The target is a DUF4189 domain-containing protein from Lysobacter.

Target sequence: MKSLRTIPLIFMALYSGIVSACPPGSVLQKGNGWESCIQSSSASERGPSWKRQWGAVATDGAKGALGASIEADSKRSAEEIALRECSQDGGENCRIKIAYYNQCASVVSSYKTIYVQSAETREKAISEGMNRCVGAGEDGCQEFYSGCSLAKRIE

Starting minibinder sequence: GKGEFVLNLPPSEVKKSDIEKMTVEEMIKLVQRFADEVEKEIKKLSKKERKEYLKMIKNIRKVVKKFKGKDNGMQLLYLKWLANKLLEILNQ

Backbone model:
């Protein structure tokens, strides 16, 4: 019984984290509680390639400065841009709070605490920050920034 | 600090870079001034629109009172955000 011929379609539809083997032209990827066969970009067997796009957020809490970058080609470039933007925003001791790729980030702040996070979508990143801020019982929780650096199609 | 000249600029002349250098005390004054100017400008709007702006202004003034006497970057971040929102209204 060849489970791979009928399972690939069901397998892709299920993306629920259980995979026994990957069909040709795909590679096994794993995340927190899931596994999936993802179309491999090597050999270009099924179409377009995708490149990572990086983003970063830097802050200086003592100066109330915020810098962010999106759509950078590398982690290093994203971080350098975010630090520069934070410095131009009045920061004197800016630090990277997060660097991310193929995701979205948010900055949610109360009157006294900054929360920086990333997630698969802008909405999820914002809600995670609001949940952290409101869940801590803090006043004045508000979204101050959100941005996305999603994968870019390469021919 | 250097922000005192900004308190006297018309809203159309206030730059983002001017705000970035202000102290908490200066920013409180700026936000209060901008709130007063928005309240003046909305008198020409419909009753429905004015009501929404007045509610926002009351909330902003309440928030600004919480910052009195404190000096930290978190308050600067929040005050800069408030000032920019008010500027968007004043400069449209």
């Amino acid at each position: 019984m060849k489970s791979l011929r009928t399972i690939p379609l069901i397998f892709m539809a299920l993306y629920s984290g259980i995979v026994s083997a990957c069909p040709p032209g795909s590679v096994l990827q794993k995340g927190n509680g899931w596994e999936s066969c993802i179309q491999s970009s090597s050999a270009s067997e099924r179409g377009p390639s995708w490149k990572r796009q990086w983003g970063a957020v830097a802050t200086d809490g003592a100066k109330g400065a915020l810098g962010a970058s999106i759509e950078a080609d590398s982690k290093r470039s994203a971080e350098e841009i975010a630090l520069r933007e934070c410095s131009q925003d009045g920061g004197e001791n800016c630090r990277i709070k997060i660097a991310y790729y193929n995701q979205c980030a948010s900055v949610v702040s109360s009157y006294k605490t900054i929360y920086v996070q990333s997630a698969e979508t802008r909405e999820k990143a914002i809600s995670e920050g609001m949940n952290r801020c409101v869940g801590a019982g803090e006043d004045g929780c508000q979204e101050f920034y959100s941005g996305c650096s999603l994968a870019k199609r390469i021919e | 600090g250097k922000g005192e000249f900004v308190l006297n600029l018309p809203p159309s002349e206030v730059k983002k870079s001017d705000i970035e250098k202000m102290t908490v005390e200066e920013m409180i004054k700026l936000v209060q001034r901008f709130a007063d100017e928005v309240e003046k400008e909305i008198k020409k709007l419909s009753k429905k629109e004015r009501k929404e702006y007045l509610k926002m202004i009351k909330n902003i003034r309440k928030v600004v009172k919480k910052f009195k006497g404190k000096d930290n970057g978190m308050q600067l971040l929040y005050l800069k955000w408030l000032a920019n929102k008010l500027l968007e209204i004043l400069n449209q």

All structures and binding outcomes here are computed predictions, not measurements.

Problem: If p.Met74Leu is made in the starting binder, is the result predicted to be stronger or weaker?

Solution: Neither; it is comparable. In binder helix 5, Met74 rests against target Lys112, Thr113 and Ile114. Leucine trades Ile114 for target Tyr111, apparently an even exchange of nonpolar contact. The starting design remains the current lead.

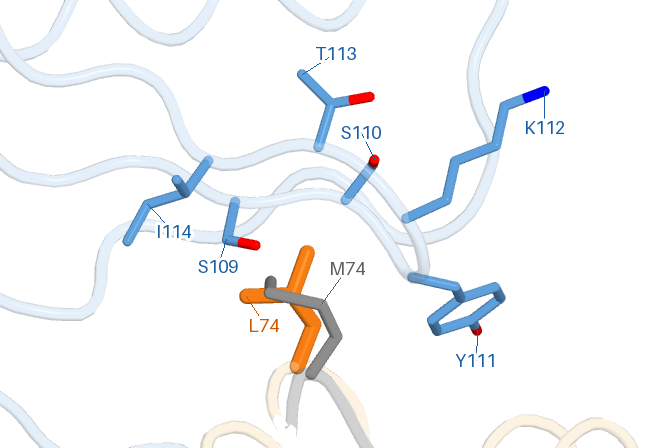
The p.Met74Leu site beside target Tyr111 to Ile114, with the old side chain gray, the new one orange and target residues blue. Each close-up shows one of several predicted models, with close polar atoms joined by dashes; the discussion ignores those that don't recur across predictions.

Problem: Is p.Gly73Phe/p.Lys80Gln an upgrade?

Solution: No, a large predicted downgrade, with no reliable bound arrangement. Binder Gly73 grazes target Gly61 to Gly64, while binder Lys80 forms a salt bridge with target Asp89 and hydrogen-bonds to the target backbone. Phenylalanine may crowd the interface, and glutamine removes the charge, but their effects cannot be separated.

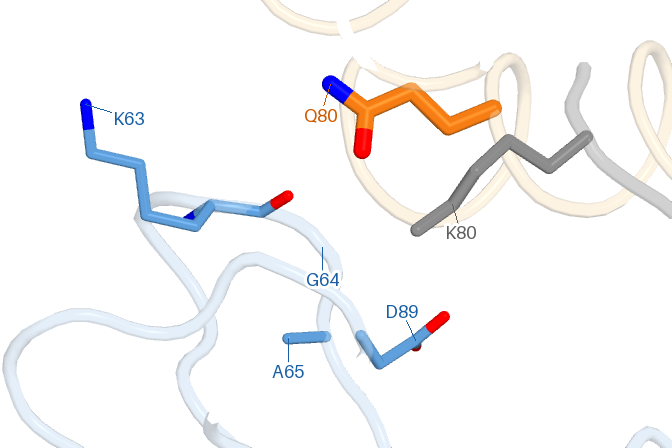
The p.Lys80Gln site with target Lys63, Gly64 and Asp89.

Problem: Only variants that improve binding are worth keeping. Does p.Val63Met/p.Tyr78Leu qualify?

Solution: It doesn't; predicted binding falls sharply, and the binder cannot be placed with confidence. Both original residues touch target Tyr111. Binder Tyr78 also lies against target Ser110, Gly140, Gln142 and Phe144 and hydrogen-bonds to the Gly140 backbone. Losing its ring and hydroxyl is a plausible cause, though methionine may contribute.

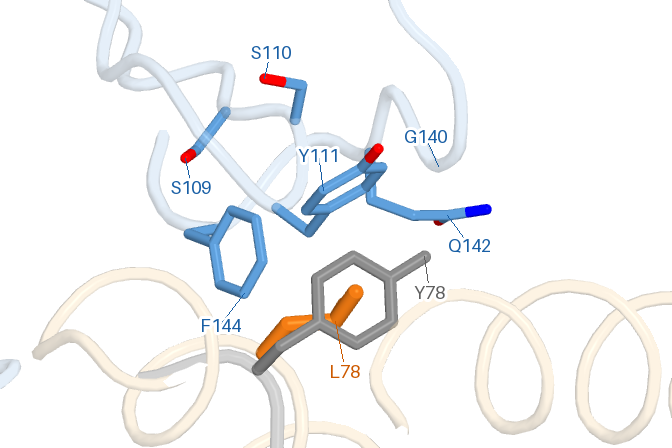
The p.Tyr78Leu site with target Tyr111, Gly140 and Phe144.

Problem: Would you expect p.Lys70Pro to help this binder engage the target?

Solution: No, modelled engagement seems unaffected. Neither residue makes lasting target contact from this binder loop, which appears to tolerate proline's rigidity. The substitution is not kept.

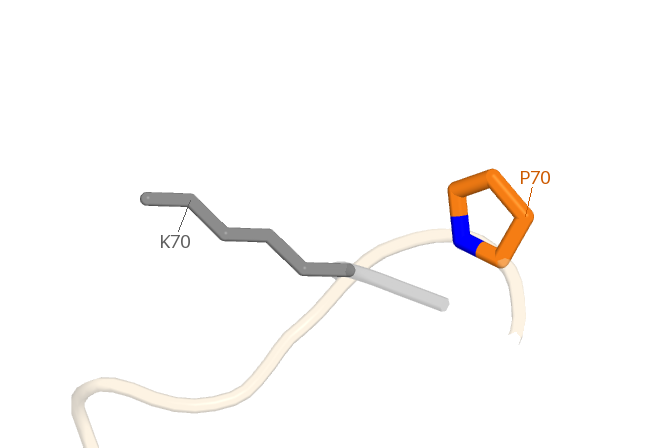
The p.Lys70Pro site, with the old binder overlaid on the new pose.

Problem: For binding to the target, is p.Glu20Gly/p.Asn59Glu an upgrade or a downgrade?

Solution: A predicted upgrade. Glu20, in binder helix 2, holds a negative charge against the likewise negative target Asp89, whereas glycine only brushes Asp89 and Gly90. Binder position 59, in helix 4, has no stable target contact either way. Relief of repulsion is the likely explanation, although neither substitution is tested alone. This variant becomes the current lead.

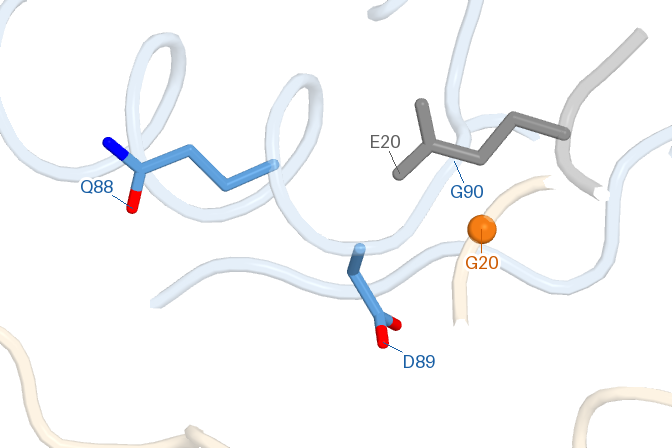
The p.Glu20Gly site with target Gln88, Asp89 and Gly90.

Problem: With p.Phe5Val, would you call the binder stronger or weaker?

Solution: Neither; the prediction is much as before. Phe5, in binder helix 1, touches target Leu66, and valine does not. The binder shifts, its Val63 leaving target Tyr111 while its helix 5 gains contacts with target Gly61 and Lys63. These changes may offset each other, and the current lead stands.

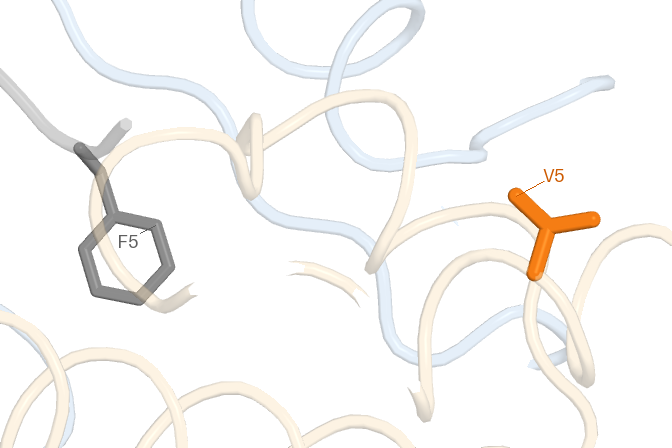
The p.Phe5Val site, with the old binder overlaid on the new pose.

Problem: Is p.Gly3Asn/p.Val6Ile an upgrade?

Solution: No, more of a predicted sidegrade, so it is set aside. These binder helix 1 positions lose only glancing contacts with target Ala68 and Glu85. The binder resettles much as in the previous round, also losing the packing of its Tyr78 against target Gly140.

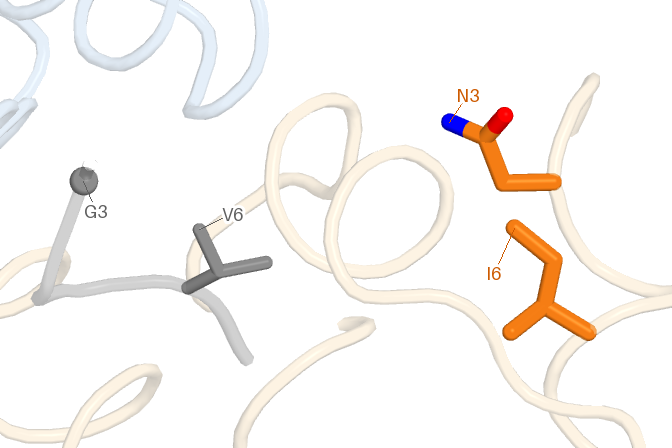
The p.Gly3Asn/p.Val6Ile sites, with the old binder overlaid on the new pose.

Problem: If the budget covers only improved binders, does p.Phe5Ile/p.Leu77Val qualify?

Solution: It doesn't; predicted binding goes down. Binder position 5 again loses target Leu66. In binder helix 5, Leu77 contacts target Gly64, Ile114 and Phe144, and the shorter valine misses Ile114. Since p.Phe5Val is tolerated, reduced reach at position 77 is the likelier cause.

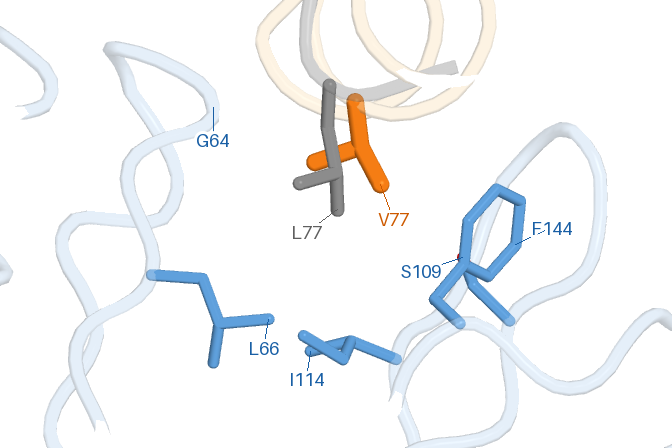
The p.Leu77Val site with target Gly64, Ile114 and Phe144.

Problem: Should p.Phe5Lys/p.Ile89Leu help the binder engage the target?

Solution: No, predicted engagement is about the same, and the current lead stays. Binder Lys5 gives up target Leu66, while binder position 89 makes no lasting contact before or after. As the binder shifts, its Leu76 and Lys80 pick up target Lys63 and its Val63 leaves target Tyr111. The ring at position 5 again looks dispensable.

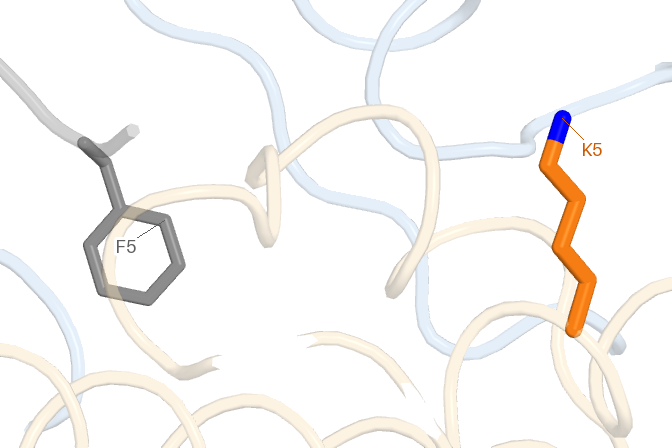
The p.Phe5Lys site, with the old binder overlaid on the new pose.

Problem: Is the p.Trp81His variant an upgrade or a downgrade?

Solution: An upgrade in predicted binding. Trp81, in binder helix 5, lies against target Gln142 and Phe144 and hydrogen-bonds to the Glu143 backbone. Histidine keeps the Phe144 contact and hydrogen-bonds to Gln142, as binder Tyr78 now does too. A smaller, more polar ring may better suit this partly polar strand. The substitution joins the current lead.

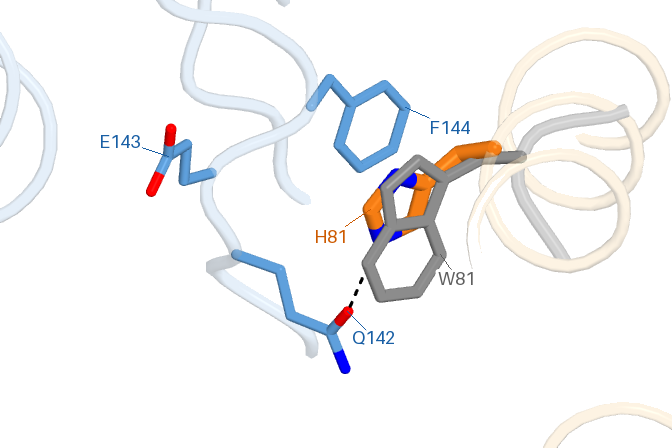
The p.Trp81His site with target Gln142, Glu143 and Phe144.

Problem: If p.Gly73Thr is made, is the binder stronger or weaker?

Solution: Much weaker, by prediction. Gly73, in binder helix 5, skims target Gly61 to Gly64. Threonine adds a hydrogen bond to the Gly61 backbone and presses against Ala62, so the contacts alone do not explain the drop. Possibly the two helices fit together best with no side chain between them.

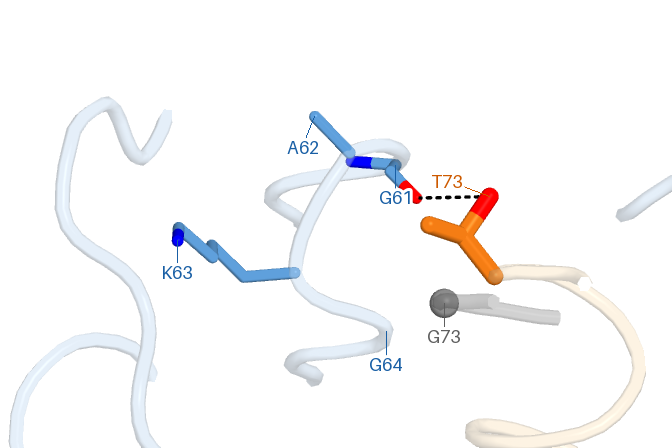
The p.Gly73Thr site with target Gly61 to Gly64.

Problem: Is p.Glu4Val/p.Lys80Arg an upgrade?

Solution: No, a steep predicted downgrade. Glu4, in binder helix 1, touches target Ala68, Ile70 and Tyr145, with hydrogen bonds to Ala68 and Tyr145; valine keeps none of this. Binder Arg80 retains hydrogen bonds to the backbone of target Gly64 and Asp89 but loses lysine's salt bridge, despite its matching charge. Either loss could matter.

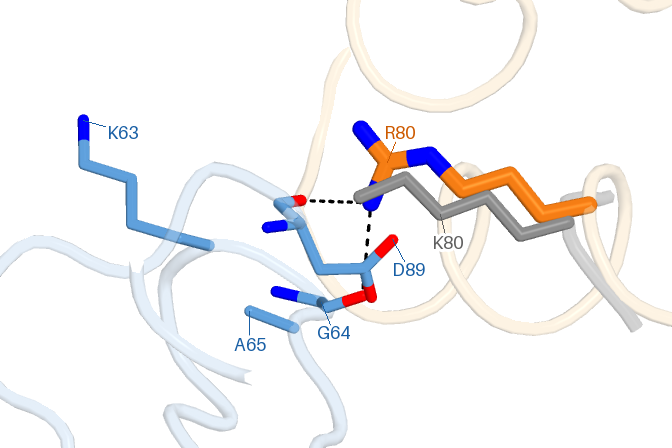
The p.Lys80Arg site with target Gly64 and Asp89.

Problem: Only better binders go forward. Does p.Val6Asn qualify?

Solution: It doesn't; computed binding declines. In the current lead, binder Val6 rests against target Glu85, and asparagine loses that contact. Isoleucine also lacks it in an earlier round without evident harm, so asparagine's polarity or poor fit to a helix may matter more.

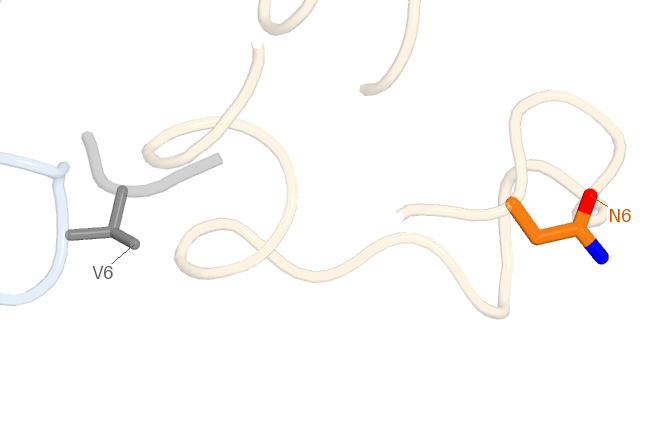
The p.Val6Asn site, with the old binder overlaid on the new pose.

Problem: Would you expect p.Gly73Asn/p.Tyr78Ser to help engagement?

Solution: No, it is predicted to hinder engagement severely, and no dependable complex emerges. Asparagine adds bulk where the binder skims target Gly61 to Gly64. Serine keeps a hydroxyl but probably cannot span target Tyr111, Gly140 and Phe144 as tyrosine does. Both substitutions may contribute.

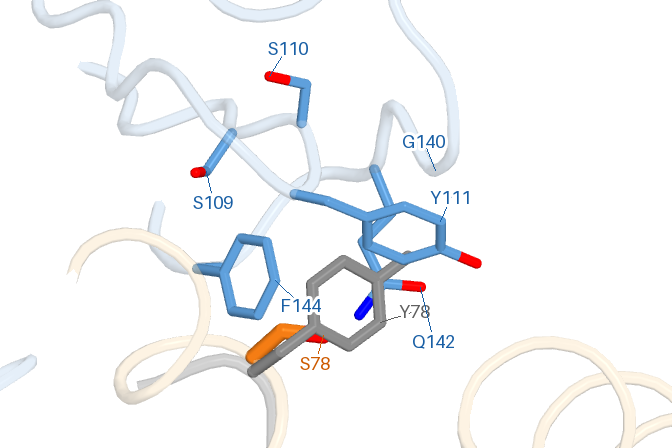
The p.Tyr78Ser site with target Tyr111, Gly140, Gln142 and Phe144.

Problem: For target binding, is p.Tyr78His/p.Lys85Leu an upgrade or a downgrade?

Solution: A predicted downgrade. In a shifted pose, binder His78 preserves much of tyrosine's packing and the hydrogen bond to the backbone of target Gly140, but not the one to target Gln142. Farther along binder helix 5, Leu85 loses lysine's faint touch on Gln142. Keeping a ring may explain why the damage is milder than in the variants with Leu78 or Ser78.

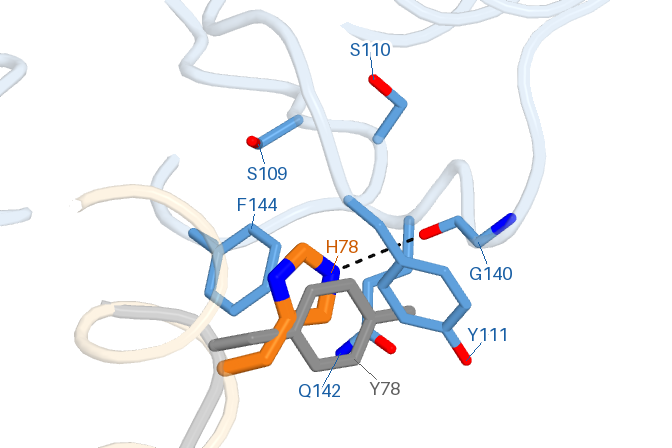
The p.Tyr78His site with target Tyr111, Gly140, Gln142 and Phe144.

Problem: Does p.Gly3Tyr/p.Val6Asn give a stronger or weaker binder?

Solution: A weaker one, as modelled. Binder Gly3 lightly touches target Ala68, Ser69, Ile81 and Glu85, and binder Val6 meets Glu85; neither replacement holds a target contact. Because p.Val6Asn alone is also unfavorable, it may account for the decline.

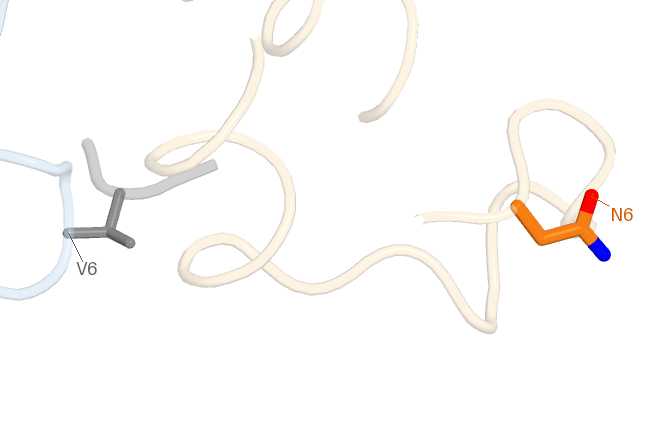
The p.Val6Asn site in this variant, with the old binder overlaid on the new pose.

Problem: Is p.Leu77Arg/p.Leu82Tyr an upgrade?

Solution: Yes, a predicted upgrade. Binder Arg77 keeps leucine's contacts with target Ile114 and Phe144, drops Gly64 and Leu66, and hydrogen-bonds to Ser109 and the Ser110 backbone. Its long stem and polar tip seem suited to this mixed surface. Binder Tyr82 lies against and hydrogen-bonds to target Gln142, where leucine has no stable contact. The binder shifts, and its Met74 leaves target Lys112 to Ile114. Neither substitution can be credited alone, and both enter the current lead.

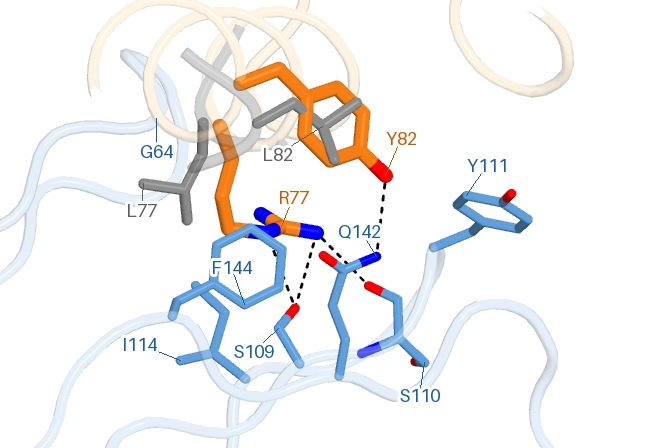
The p.Leu77Arg/p.Leu82Tyr sites with target Ser109, Ser110, Ile114, Gln142 and Phe144.

Problem: With room only for gains in binding, does p.Asn84Lys qualify?

Solution: It doesn't; predicted binding is flat. Asn84, in binder helix 5, has no lasting target contact, while lysine forms a salt bridge with target Asp89. Binder Lys80 already engages that residue, so another partner may add little.

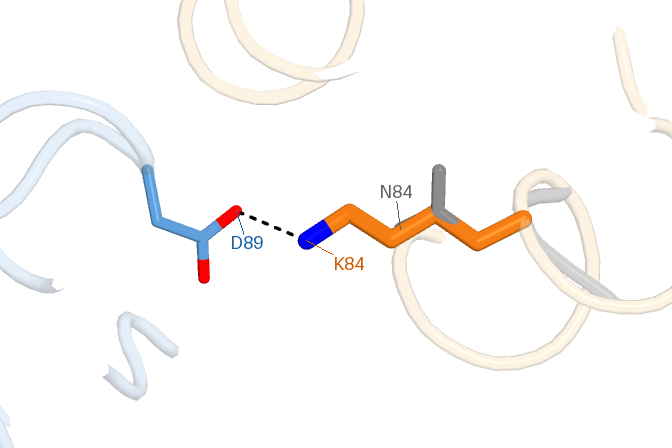
The p.Asn84Lys site with target Asp89, the old binder overlaid on the new pose.

The best design overall carries p.Glu20Gly/p.Asn59Glu/p.Leu77Arg/p.Trp81His/p.Leu82Tyr. It is predicted to bind far better than the start, with a confidently modelled interface.

Final sequence: GKGEFVLNLPPSEVKKSDIGKMTVEEMIKLVQRFADEVEKEIKKLSKKERKEYLKMIKEIRKVVKKFKGKDNGMQLRYLKHYANKLLEILNQ

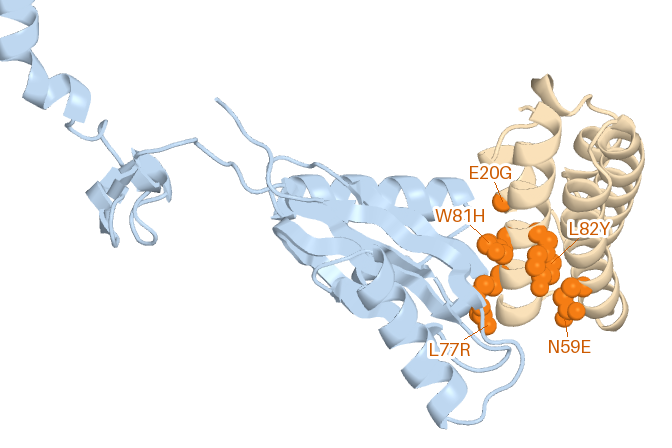
The whole final complex, with the target pale blue, the binder pale orange and side chains that differ from the start as orange spheres.

The predictions favor an interface carried by binder helix 5, supported by binder Val63 on target Tyr111 and binder Ser17 on target Gln88. Along that helix, they favor glycine at 73 against target Ala62, methionine or leucine at 74, and a long side chain at 77, such as arginine, that reaches target Ile114 and can hydrogen-bond to Ser109. They also favor lysine at 80 facing target Asp89, and rings that can hydrogen-bond (binder Tyr78, His81 and Tyr82) around target Gln142 and Phe144. The preferences at 77, 78, 80 and 82 are inferred from paired substitutions.

On the binder, the predictions argue against a negative charge near target Asp89, any side chain at 73, smaller residues at 77 or 78, and asparagine at 6. An added hydrogen bond or salt bridge does not by itself ensure better predicted binding.